# Substitutions in an antibody Fv designed against zebrafish fatty acid binding protein 1-B.1

The target was fatty acid binding protein 1-B.1 from Danio rerio, one of a family of small intracellular lipid carriers. Its site combined a largely nonpolar patch of helix and strand with neighbouring loops and charged side chains. None of the binders was made or assayed, and all structures and outcomes were computed.

Target sequence: MSFTGKYQLESQEGFVEFMKAVGLPDDMIEKGKDIKSVSEIEENGNQFKVTVTTGSKVLTNSFTIGQEADIETLTGERVKTIVNREGNKLKVVLNRITSITELVDANTLVNTLTLGGLVYKRISKRVA

Starting Fv: VH: QVQLQQSGPRLVRPSQTLSLTCAISGDSVSSSTKFWSWIRQSPSRGLEWLGRTYYTSKWVNEYAVSVKSRITVNPDTSRNQFTLQLNSVTPEDTALYYCARAQFVRLDFYLDYWGQGTLVTVSS VL: QSALTQPASVSGSPGQSITISCTGTSSDVGDGDVDTWYQQHPDKAPKVLLYYRGKRASGVSSRFSGSKSGNTASLTISGLQAEDQADYHCSSFGIDGYWVFGGGTKLTVL

This is the structural model for those sequences.
């Protein structure tokens, strides 16, 4: 399946505890916990462009599967890492955070972030 | 100031269950983003992480593969403590046992407070 | 889980610098894999010295520093003092969520 599309966050679990561990300020956590972000993914072969819009904030990352990329994290840090693909899953490690993004069906994008024992899970639905 | 105080028997017979208790002061066992761990130390194995318990929206337990079939770590919120049970012990389980806390400080995660240690000998 | 390998012992004289190595597999050592060093005096619990990216824990002297090269992390103690005589343990918090410790290094100050 292709990841290309626009996805609207439907539900999330574990946000507050995860973001405390990541080090987001309490006011950003409070503002962000109820915002339904939009993710836009452009896939062209092994090249990806991912744009996440949370309210007025826009985060864009571009990468090629299997090649080192400079990825901007949730806290604004830039990390050199490699995004790998296993079927309908994209996997990347960012500063001890493991991110798995999966198309579980044609319209459902699940992103799971882990840090130690903490799990933050996002379920988004395709809107376009 | 956080303190961890251990208690439990120092001698356990083979095939029995090793049980230890770690009492917490200056913090709560149910505190979010705090992880309550058991570690043991022996001359042959060095420091060995055994498992942990922690609370987010529910209680979670995680155990090292080497002991997963025999270990239970339980919180006790009413007494503000957590316990270790290790079943079917052998002399290879003879070690100095520690309880310890870990918490995230930004992305940093390390064992910041340790109990005093309990030397447990497994022999007949 | 993978093992972390440390030398069994190292020694040095007061005022000198010494280095303790900790070597793992590529999955254990790299950016952030081996990220914690503990000091343990006799009959005492371990105490954190260094953590993520070589940051020093509160109250730890700037004589303690950490570095990495390939699959090997290093703890360096400069200006060696008698009270530095202790056991030193490296550890990794792997992406699978498990703690792994090195076998420990006994530092003798001559």

Residues are numbered sequentially along each chain, not by an antibody scheme; heavy and light always denote the binder.

Initially, heavy F104 and L107 covered the patch formed by target A21, V22, I97, L115 and L118, while light D35 and R53 paired with target R96 and E77, respectively. Each candidate was built from and compared with the template, the best design up to that point.

## 1. Heavy Y54→S, F104→V and L107→Y

Heavy Y54 lay against target G117 and hydrogen-bonded to its backbone. Heavy F104 touched target A21, L115 and L118, and heavy L107 touched target V22, I97 and L115. With these substitutions, the complex was predicted to form less readily. No reliable pose emerged, but shrinking two aromatic side chains plausibly left nonpolar surface uncovered.

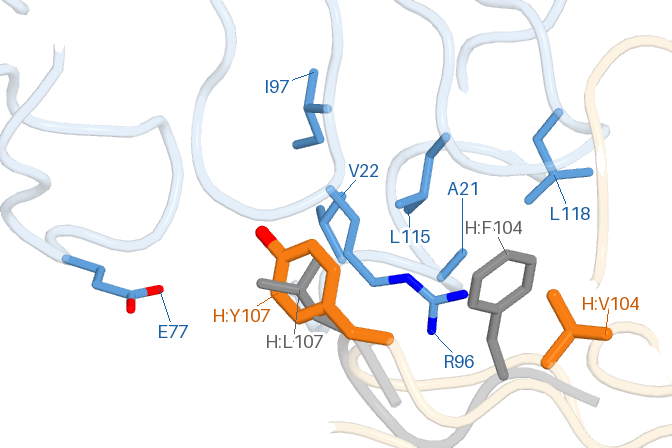
Heavy L107→Y and F104→V, old side chains gray and new ones orange, with target residues including A21, V22, L115 and L118 in blue. These views use one predicted model apiece and draw its polar contacts as dashes; the text follows the consensus of the predictions, so the two can differ.

## 2. Heavy F35→I and T56→R, light Y52→Q

Heavy F35 rested on target L118, and heavy T56 grazed target E17 and L118. Light Y52 hydrogen-bonded to target N95 and lay against R96. The computed verdict was detrimental. The binder could not be placed with confidence, so the cause remained unresolved.

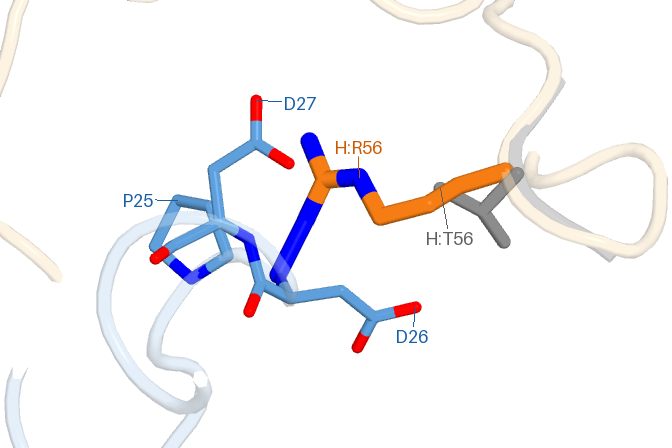
Heavy T56→R, with the old binder overlaid on the new pose, near target P25, D26 and D27.

## 3. Light W99→I

Light W99, in CDR-L3, had no lasting contact with the target. The variant's predicted engagement intensified, and it became the template. Isoleucine made no lasting contact either, so the interface offered no direct explanation. The smaller side chain may have let neighbouring binder loops settle more favorably.

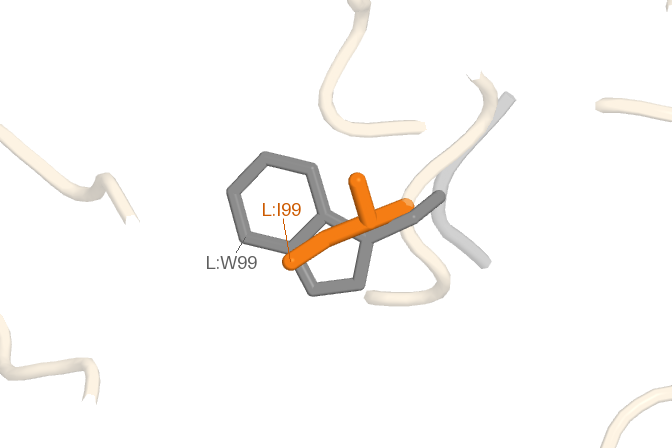
Light W99→I, with no target residue near enough to show.

## 4. Light D31→W, D35→Q and R53→H

Light D31 had no stable partner on the target. Light D35 formed a salt bridge with target R96, while light R53 paired with target E77 and hydrogen-bonded to N95. The predicted outcome was a large loss of affinity. No dependable pose resulted, though removing complementary charges was a likely contributor.

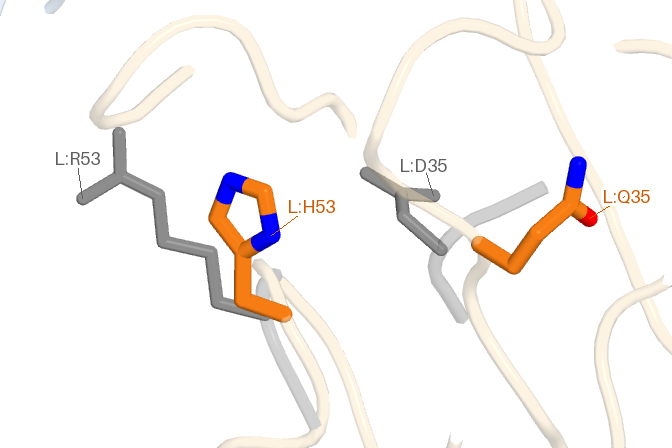
Light R53→H and D35→Q, with the old binder overlaid on the new pose and no target residue in range.

## 5. Heavy Y54→Q and R106→L

Heavy Y54 hydrogen-bonded to the target G117 backbone, and heavy R106 brushed target A21, V22 and G23. Modelled binding was diminished by the pair. The new geometry was uncertain; losing either the ring against the target's glycine or the CDR-H3 charge could have been responsible.

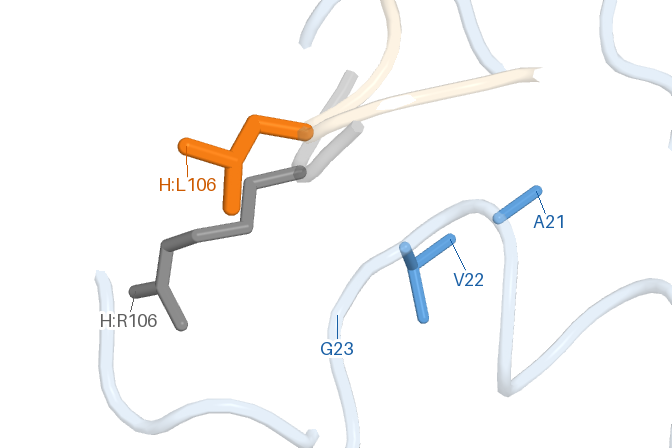
Heavy R106→L beside target A21, V22 and G23.

## 6. Heavy T33→L and V60→K

In the template, heavy T33 touched target E17, and heavy V60 had no regular contact. Predicted binding strength grew slightly, and both substitutions were carried forward. Heavy L33 lay against target K20 and L118, while heavy K60 hydrogen-bonded to the target G117 backbone. Either leucine's larger nonpolar surface or lysine's long reach could have supplied the gain.

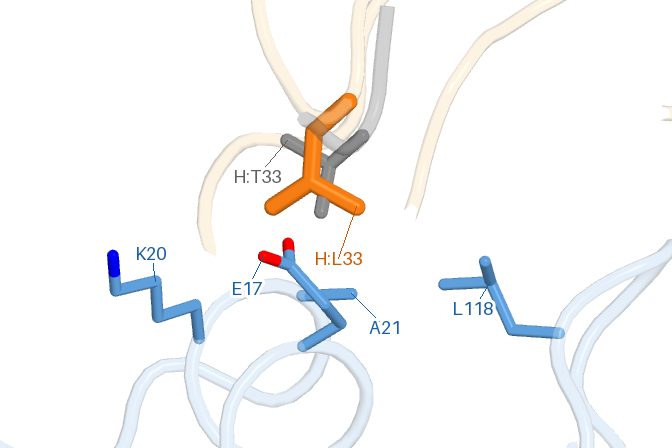
Heavy T33→L with target E17, K20, A21 and L118.

## 7. Heavy L33→Q and R52→N

Heavy L33 contacted target K20 and L118, and heavy R52 skimmed target G116 and G117. After substitution, the complex was expected to form about as readily, and the template stayed. Heavy Q33 touched target E17 and L118 and hydrogen-bonded to the E17 backbone; heavy N52 had no lasting contact. New polar bonding may have offset the lost leucine packing.

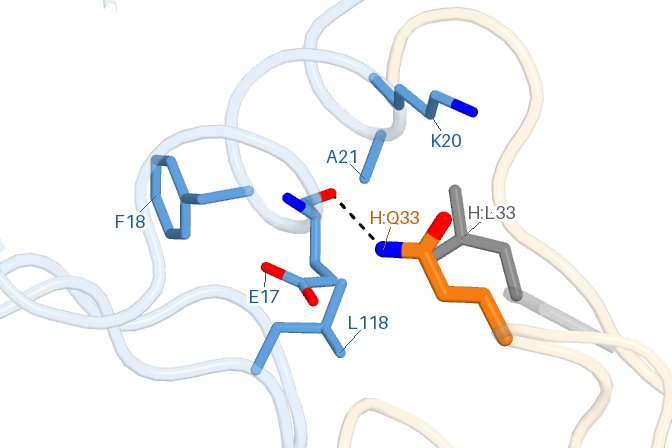
Heavy L33→Q with target E17, F18, K20, A21 and L118.

## 8. Heavy L107→Y

Heavy L107 sat against target V22, I97 and L115, with backbone hydrogen bonds to A21 and R96. The computation judged the substitution inconsequential, and it was not kept. Tyrosine retained target A21, V22 and I97, reached N95 and hydrogen-bonded to T75, but gave up L115 and R96, apparently an even trade. This suggested that candidate 1 had suffered from its other substitutions.

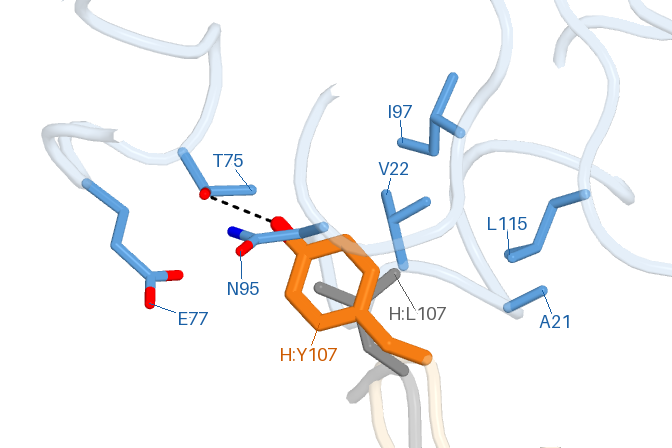
Heavy L107→Y among target residues including V22, T75, N95 and I97.

## 9. Heavy Y54→R and L107→W

Heavy Y54 engaged target G117, and heavy L107 covered target V22, I97 and L115. Predicted engagement faded sharply, leaving no trustworthy pose. Tryptophan may have exceeded the space that accommodated tyrosine, or arginine may have suited the target's glycine loop poorly.

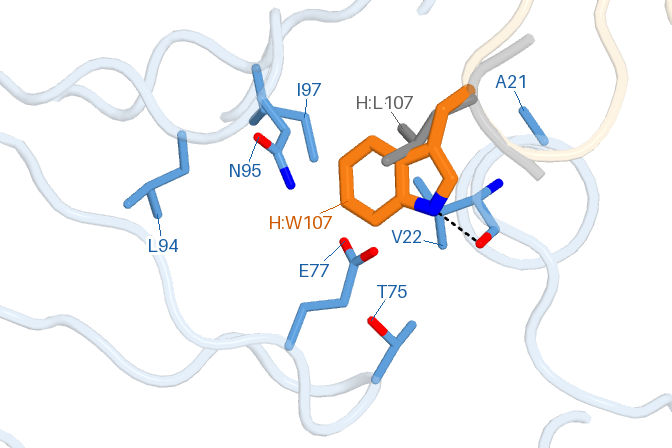
Heavy L107→W among target residues including V22, T75, L94 and I97.

## 10. Heavy Y54→H and L107→T

Heavy Y54 hydrogen-bonded to target G117, while heavy L107 occupied the nonpolar patch around target V22. The prediction was a gain of affinity, and this candidate became the template.

Histidine stayed against target G117 without the hydrogen bond. Threonine kept target V22, L115 and the A21 backbone bond but released I97 and R96. Target R96 gained a salt bridge with heavy D108 and a backbone hydrogen bond with light F93. The smaller side chains may have let the loops close around that arginine, although neither substitution was isolated.

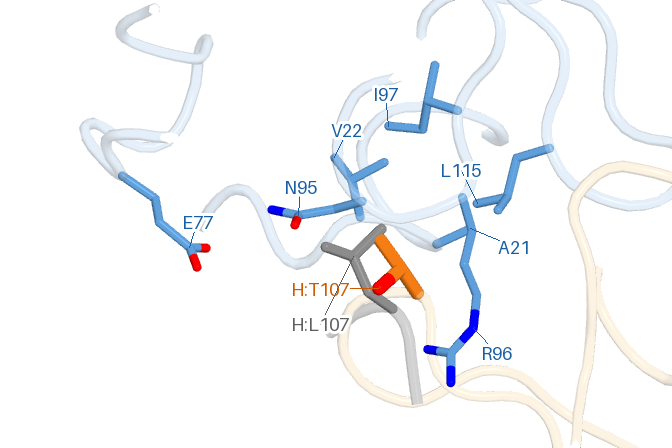
Heavy L107→T among target residues including A21, V22, R96 and L115.

## 11. Heavy Y110→F, light F93→L and Y98→D

Of these residues, only light F93 consistently met the target, touching R96 and G116 and making a backbone hydrogen bond to R96. Modelled binding was essentially unaffected, and the template stood. Light L93 kept only the packing against target R96, and the other new residues stayed unengaged. New hydrogen bonds from heavy R106 to target G23 and heavy T107 to target R96 may have compensated.

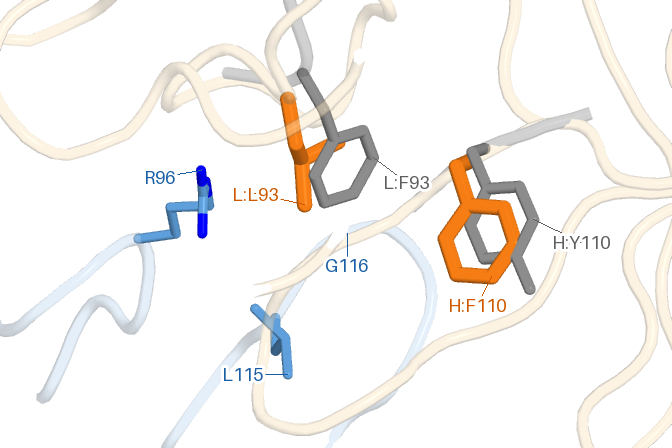
Light F93→L and heavy Y110→F with target R96, L115 and G116.

## 12. Light G32→Y and G54→N

Neither glycine, in CDR-L1 and CDR-L2 respectively, had a stable target contact. Predicted binding strength persisted, and neither substitution was adopted. The new side chains found no partner. Elsewhere, heavy S32 gained a hydrogen bond to target E17, perhaps helping to offset losses that included the salt bridge between heavy D108 and target R96.

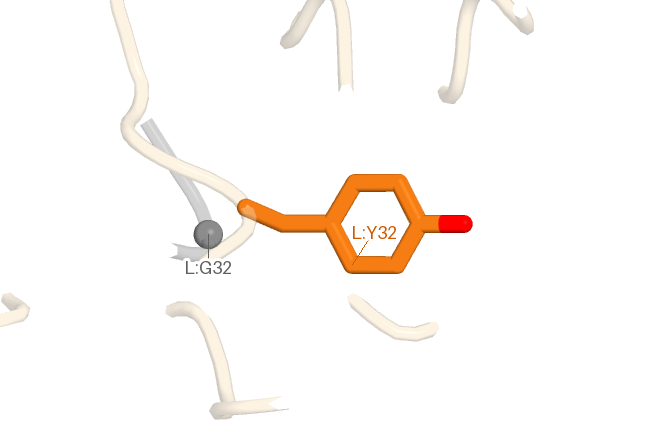
Light G32→Y, with no target residue close enough to draw.

## 13. Heavy F109→L, light G32→Y and G94→L

None of the original residues touched the target consistently. With all three replaced, the complex was predicted to form more readily, and the candidate became the template. The replacements also lacked lasting contacts, leaving the gain unexplained. Replacing glycine can stiffen a loop, but light Y32 had brought no evident benefit in candidate 12, and no single substitution could be credited.

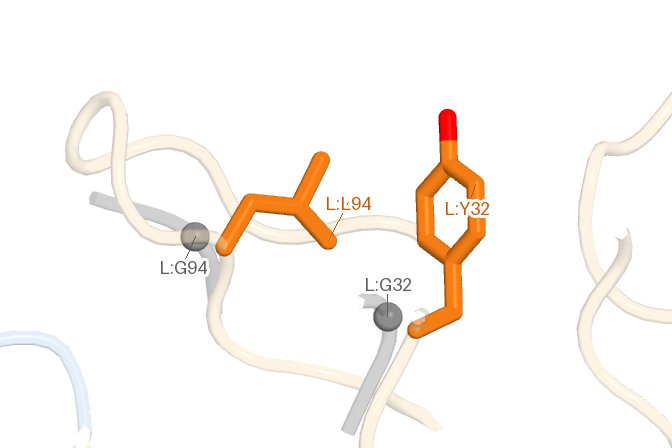
Light G32→Y and G94→L, with no target residue in range.

## 14. Heavy H54→T and F104→V

Heavy H54 rested on target G117, and heavy F104 spanned target A21, L115 and L118. The computed verdict was strongly detrimental. Threonine lost contact with the target, and valine reached only A21. These short, branched side chains probably could not cover the surface as the rings had, consistent with candidate 1.

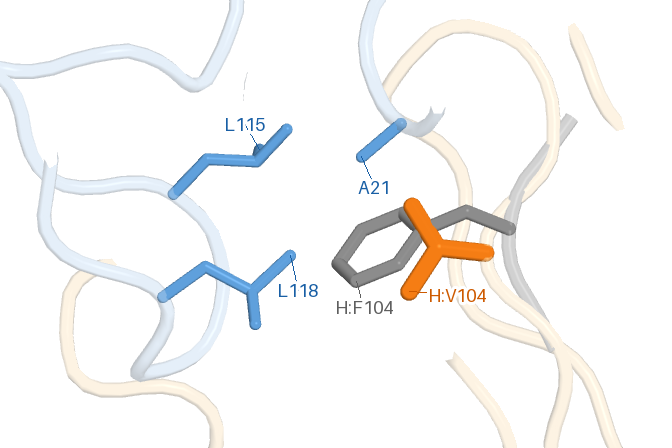
Heavy F104→V with target A21, L115 and L118.

## 15. Heavy D108→S, light R53→G

Heavy D108 formed a salt bridge with target R96, as light R53 did with target E77. Predicted engagement remained steady, and the template was retained. Serine had no stable contact, and glycine only grazed target R96. However, heavy R106 took over the pairing with target E77, which may have cushioned the lost bridges.

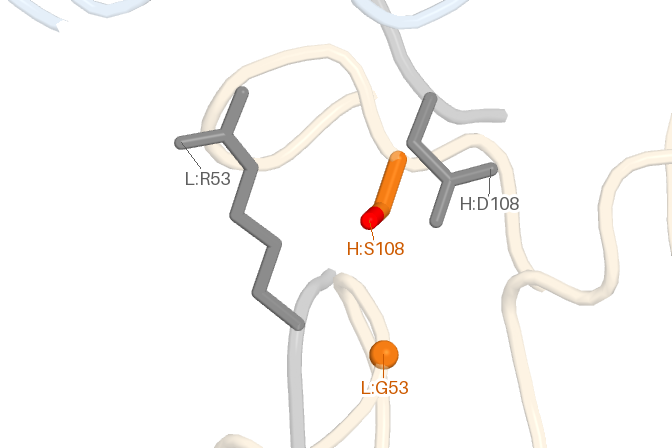
Light R53→G and heavy D108→S, with the old binder overlaid on the new pose and no target residue near enough to show.

## 16. Heavy K34→R and S57→G

Heavy K34 in CDR-H1 and S57 in CDR-H2 had no persistent target contacts. The prediction was no appreciable change in affinity, and the pair was not carried forward. Neither replacement engaged the target. Conserving a charge and trimming a small side chain probably disturbed little.

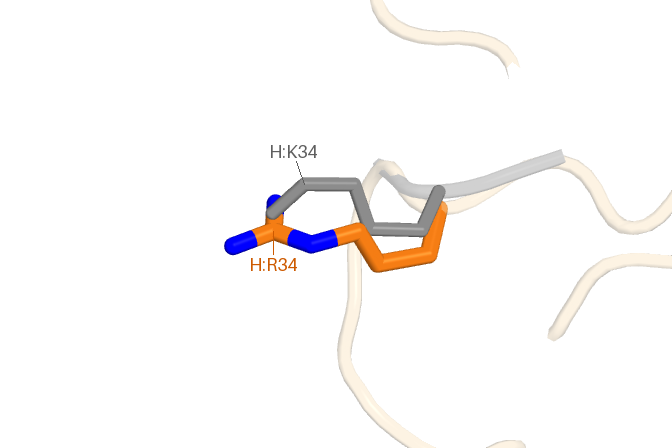
Heavy K34→R, with no target residue within drawing distance.

## 17. Light F93→L

Light F93 touched target R96, L115 and G116 and made a backbone hydrogen bond to R96. Computed binding was practically unaffected, so the template stayed. Leucine preserved the packing and bond to target R96 while losing L115 and G116. The ring therefore seemed dispensable, as in candidate 11.

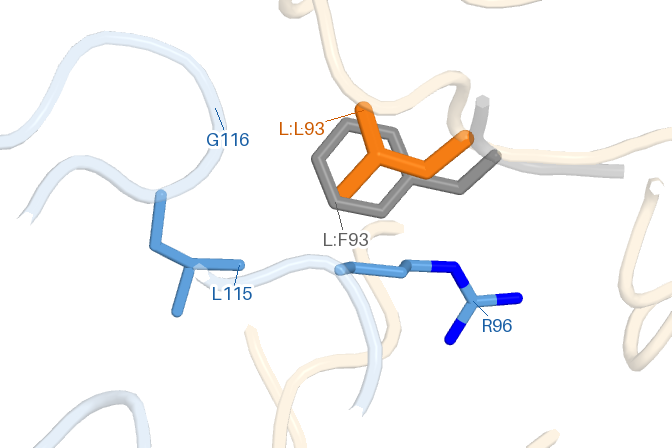
Light F93→L with target R96, L115 and G116.

## 18. Heavy R52→Y, light I95→E

Heavy R52 lightly brushed target G116, and light I95 lay against target V93 and R96. Predicted binding strength shrank greatly. Glutamate kept the same neighbours, and tyrosine only skimmed target G116 and G117. The hydrogen bond to the target G117 backbone passed from heavy K60 to H54. Placing a charge against nonpolar target V93 may have carried a desolvation cost, though tyrosine could also have disturbed CDR-H2.

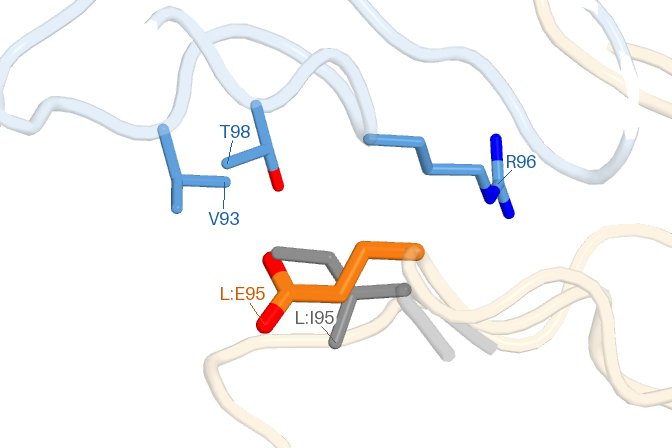
Light I95→E with target V93, R96 and T98.

## 19. Heavy T107→I, light F93→L

Heavy T107 touched target V22 and L115 and bonded to the A21 backbone; light F93 contacted target R96, L115 and G116. With both substitutions, the complex was predicted to form less readily.

Isoleucine kept threonine's contacts and added target N95 and R96, while leucine lost target L115. Light D33 also lost its backbone hydrogen bond to target R96. Because light F93→L alone had been neutral, isoleucine or the combination was the likelier cause, although the contacts did not clearly show why.

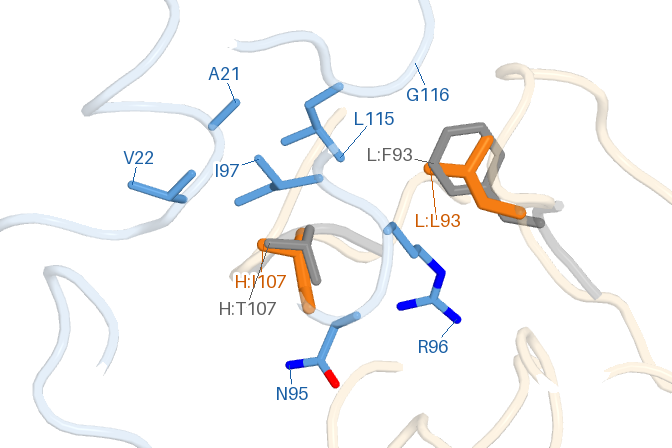
Heavy T107→I and light F93→L among target residues including V22, N95, R96 and L115.

## The resulting design

Candidate 13 was the best overall, with predicted binding far better than that of the starting Fv. It carried heavy T33→L, Y54→H, V60→K, L107→T and F109→L, with light G32→Y, G94→L and W99→I.

Final sequence: VH: QVQLQQSGPRLVRPSQTLSLTCAISGDSVSSSLKFWSWIRQSPSRGLEWLGRTHYTSKWKNEYAVSVKSRITVNPDTSRNQFTLQLNSVTPEDTALYYCARAQFVRTDLYLDYWGQGTLVTVSS VL: QSALTQPASVSGSPGQSITISCTGTSSDVGDYDVDTWYQQHPDKAPKVLLYYRGKRASGVSSRFSGSKSGNTASLTISGLQAEDQADYHCSSFLIDGYIVFGGGTKLTVL

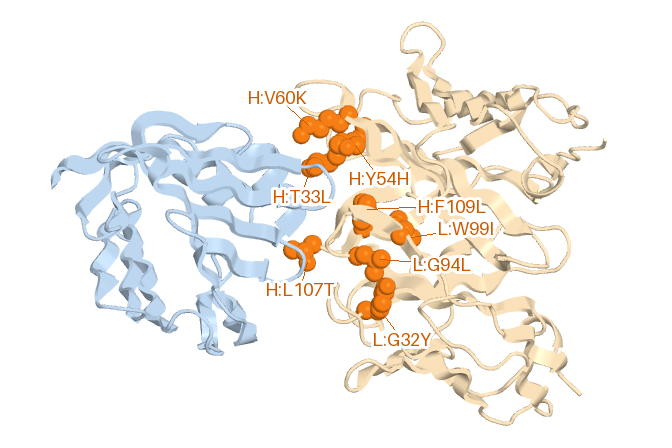
The final complex, with the target pale blue, the binder pale orange and side chains that differ from the start as orange spheres.

## What the predictions favored

On the heavy chain, the predictions favored broad nonpolar cover of target A21, L115 and L118 by heavy F104, with heavy L33 and F35 also meeting target L118. At target G117 they favored a ring at heavy 54, accompanied by a long hydrogen-bond donor at heavy 60. Heavy 107 bonded to the target A21 backbone and fared best as a compact threonine alongside heavy H54, although tyrosine had matched leucine there.

Target R96 was met by acidic light D35 and heavy D108, and by nonpolar light I95 and F93, the latter replaceable by leucine. Target E77 paired with an arginine, either light R53 or heavy R106. Positions without direct contact also mattered, most clearly light 99, where isoleucine was preferred to tryptophan.

The unfavorable candidates all combined substitutions, so individual cautions remained inferences. The predictions argued against removing the rings at heavy 54 and 104 together, stripping the charges from light 35 and 53 together, and pairing heavy W107 with R54. They also disfavored heavy I107 with light L93, and glutamate at light 95, beside target V93, in company with heavy Y52.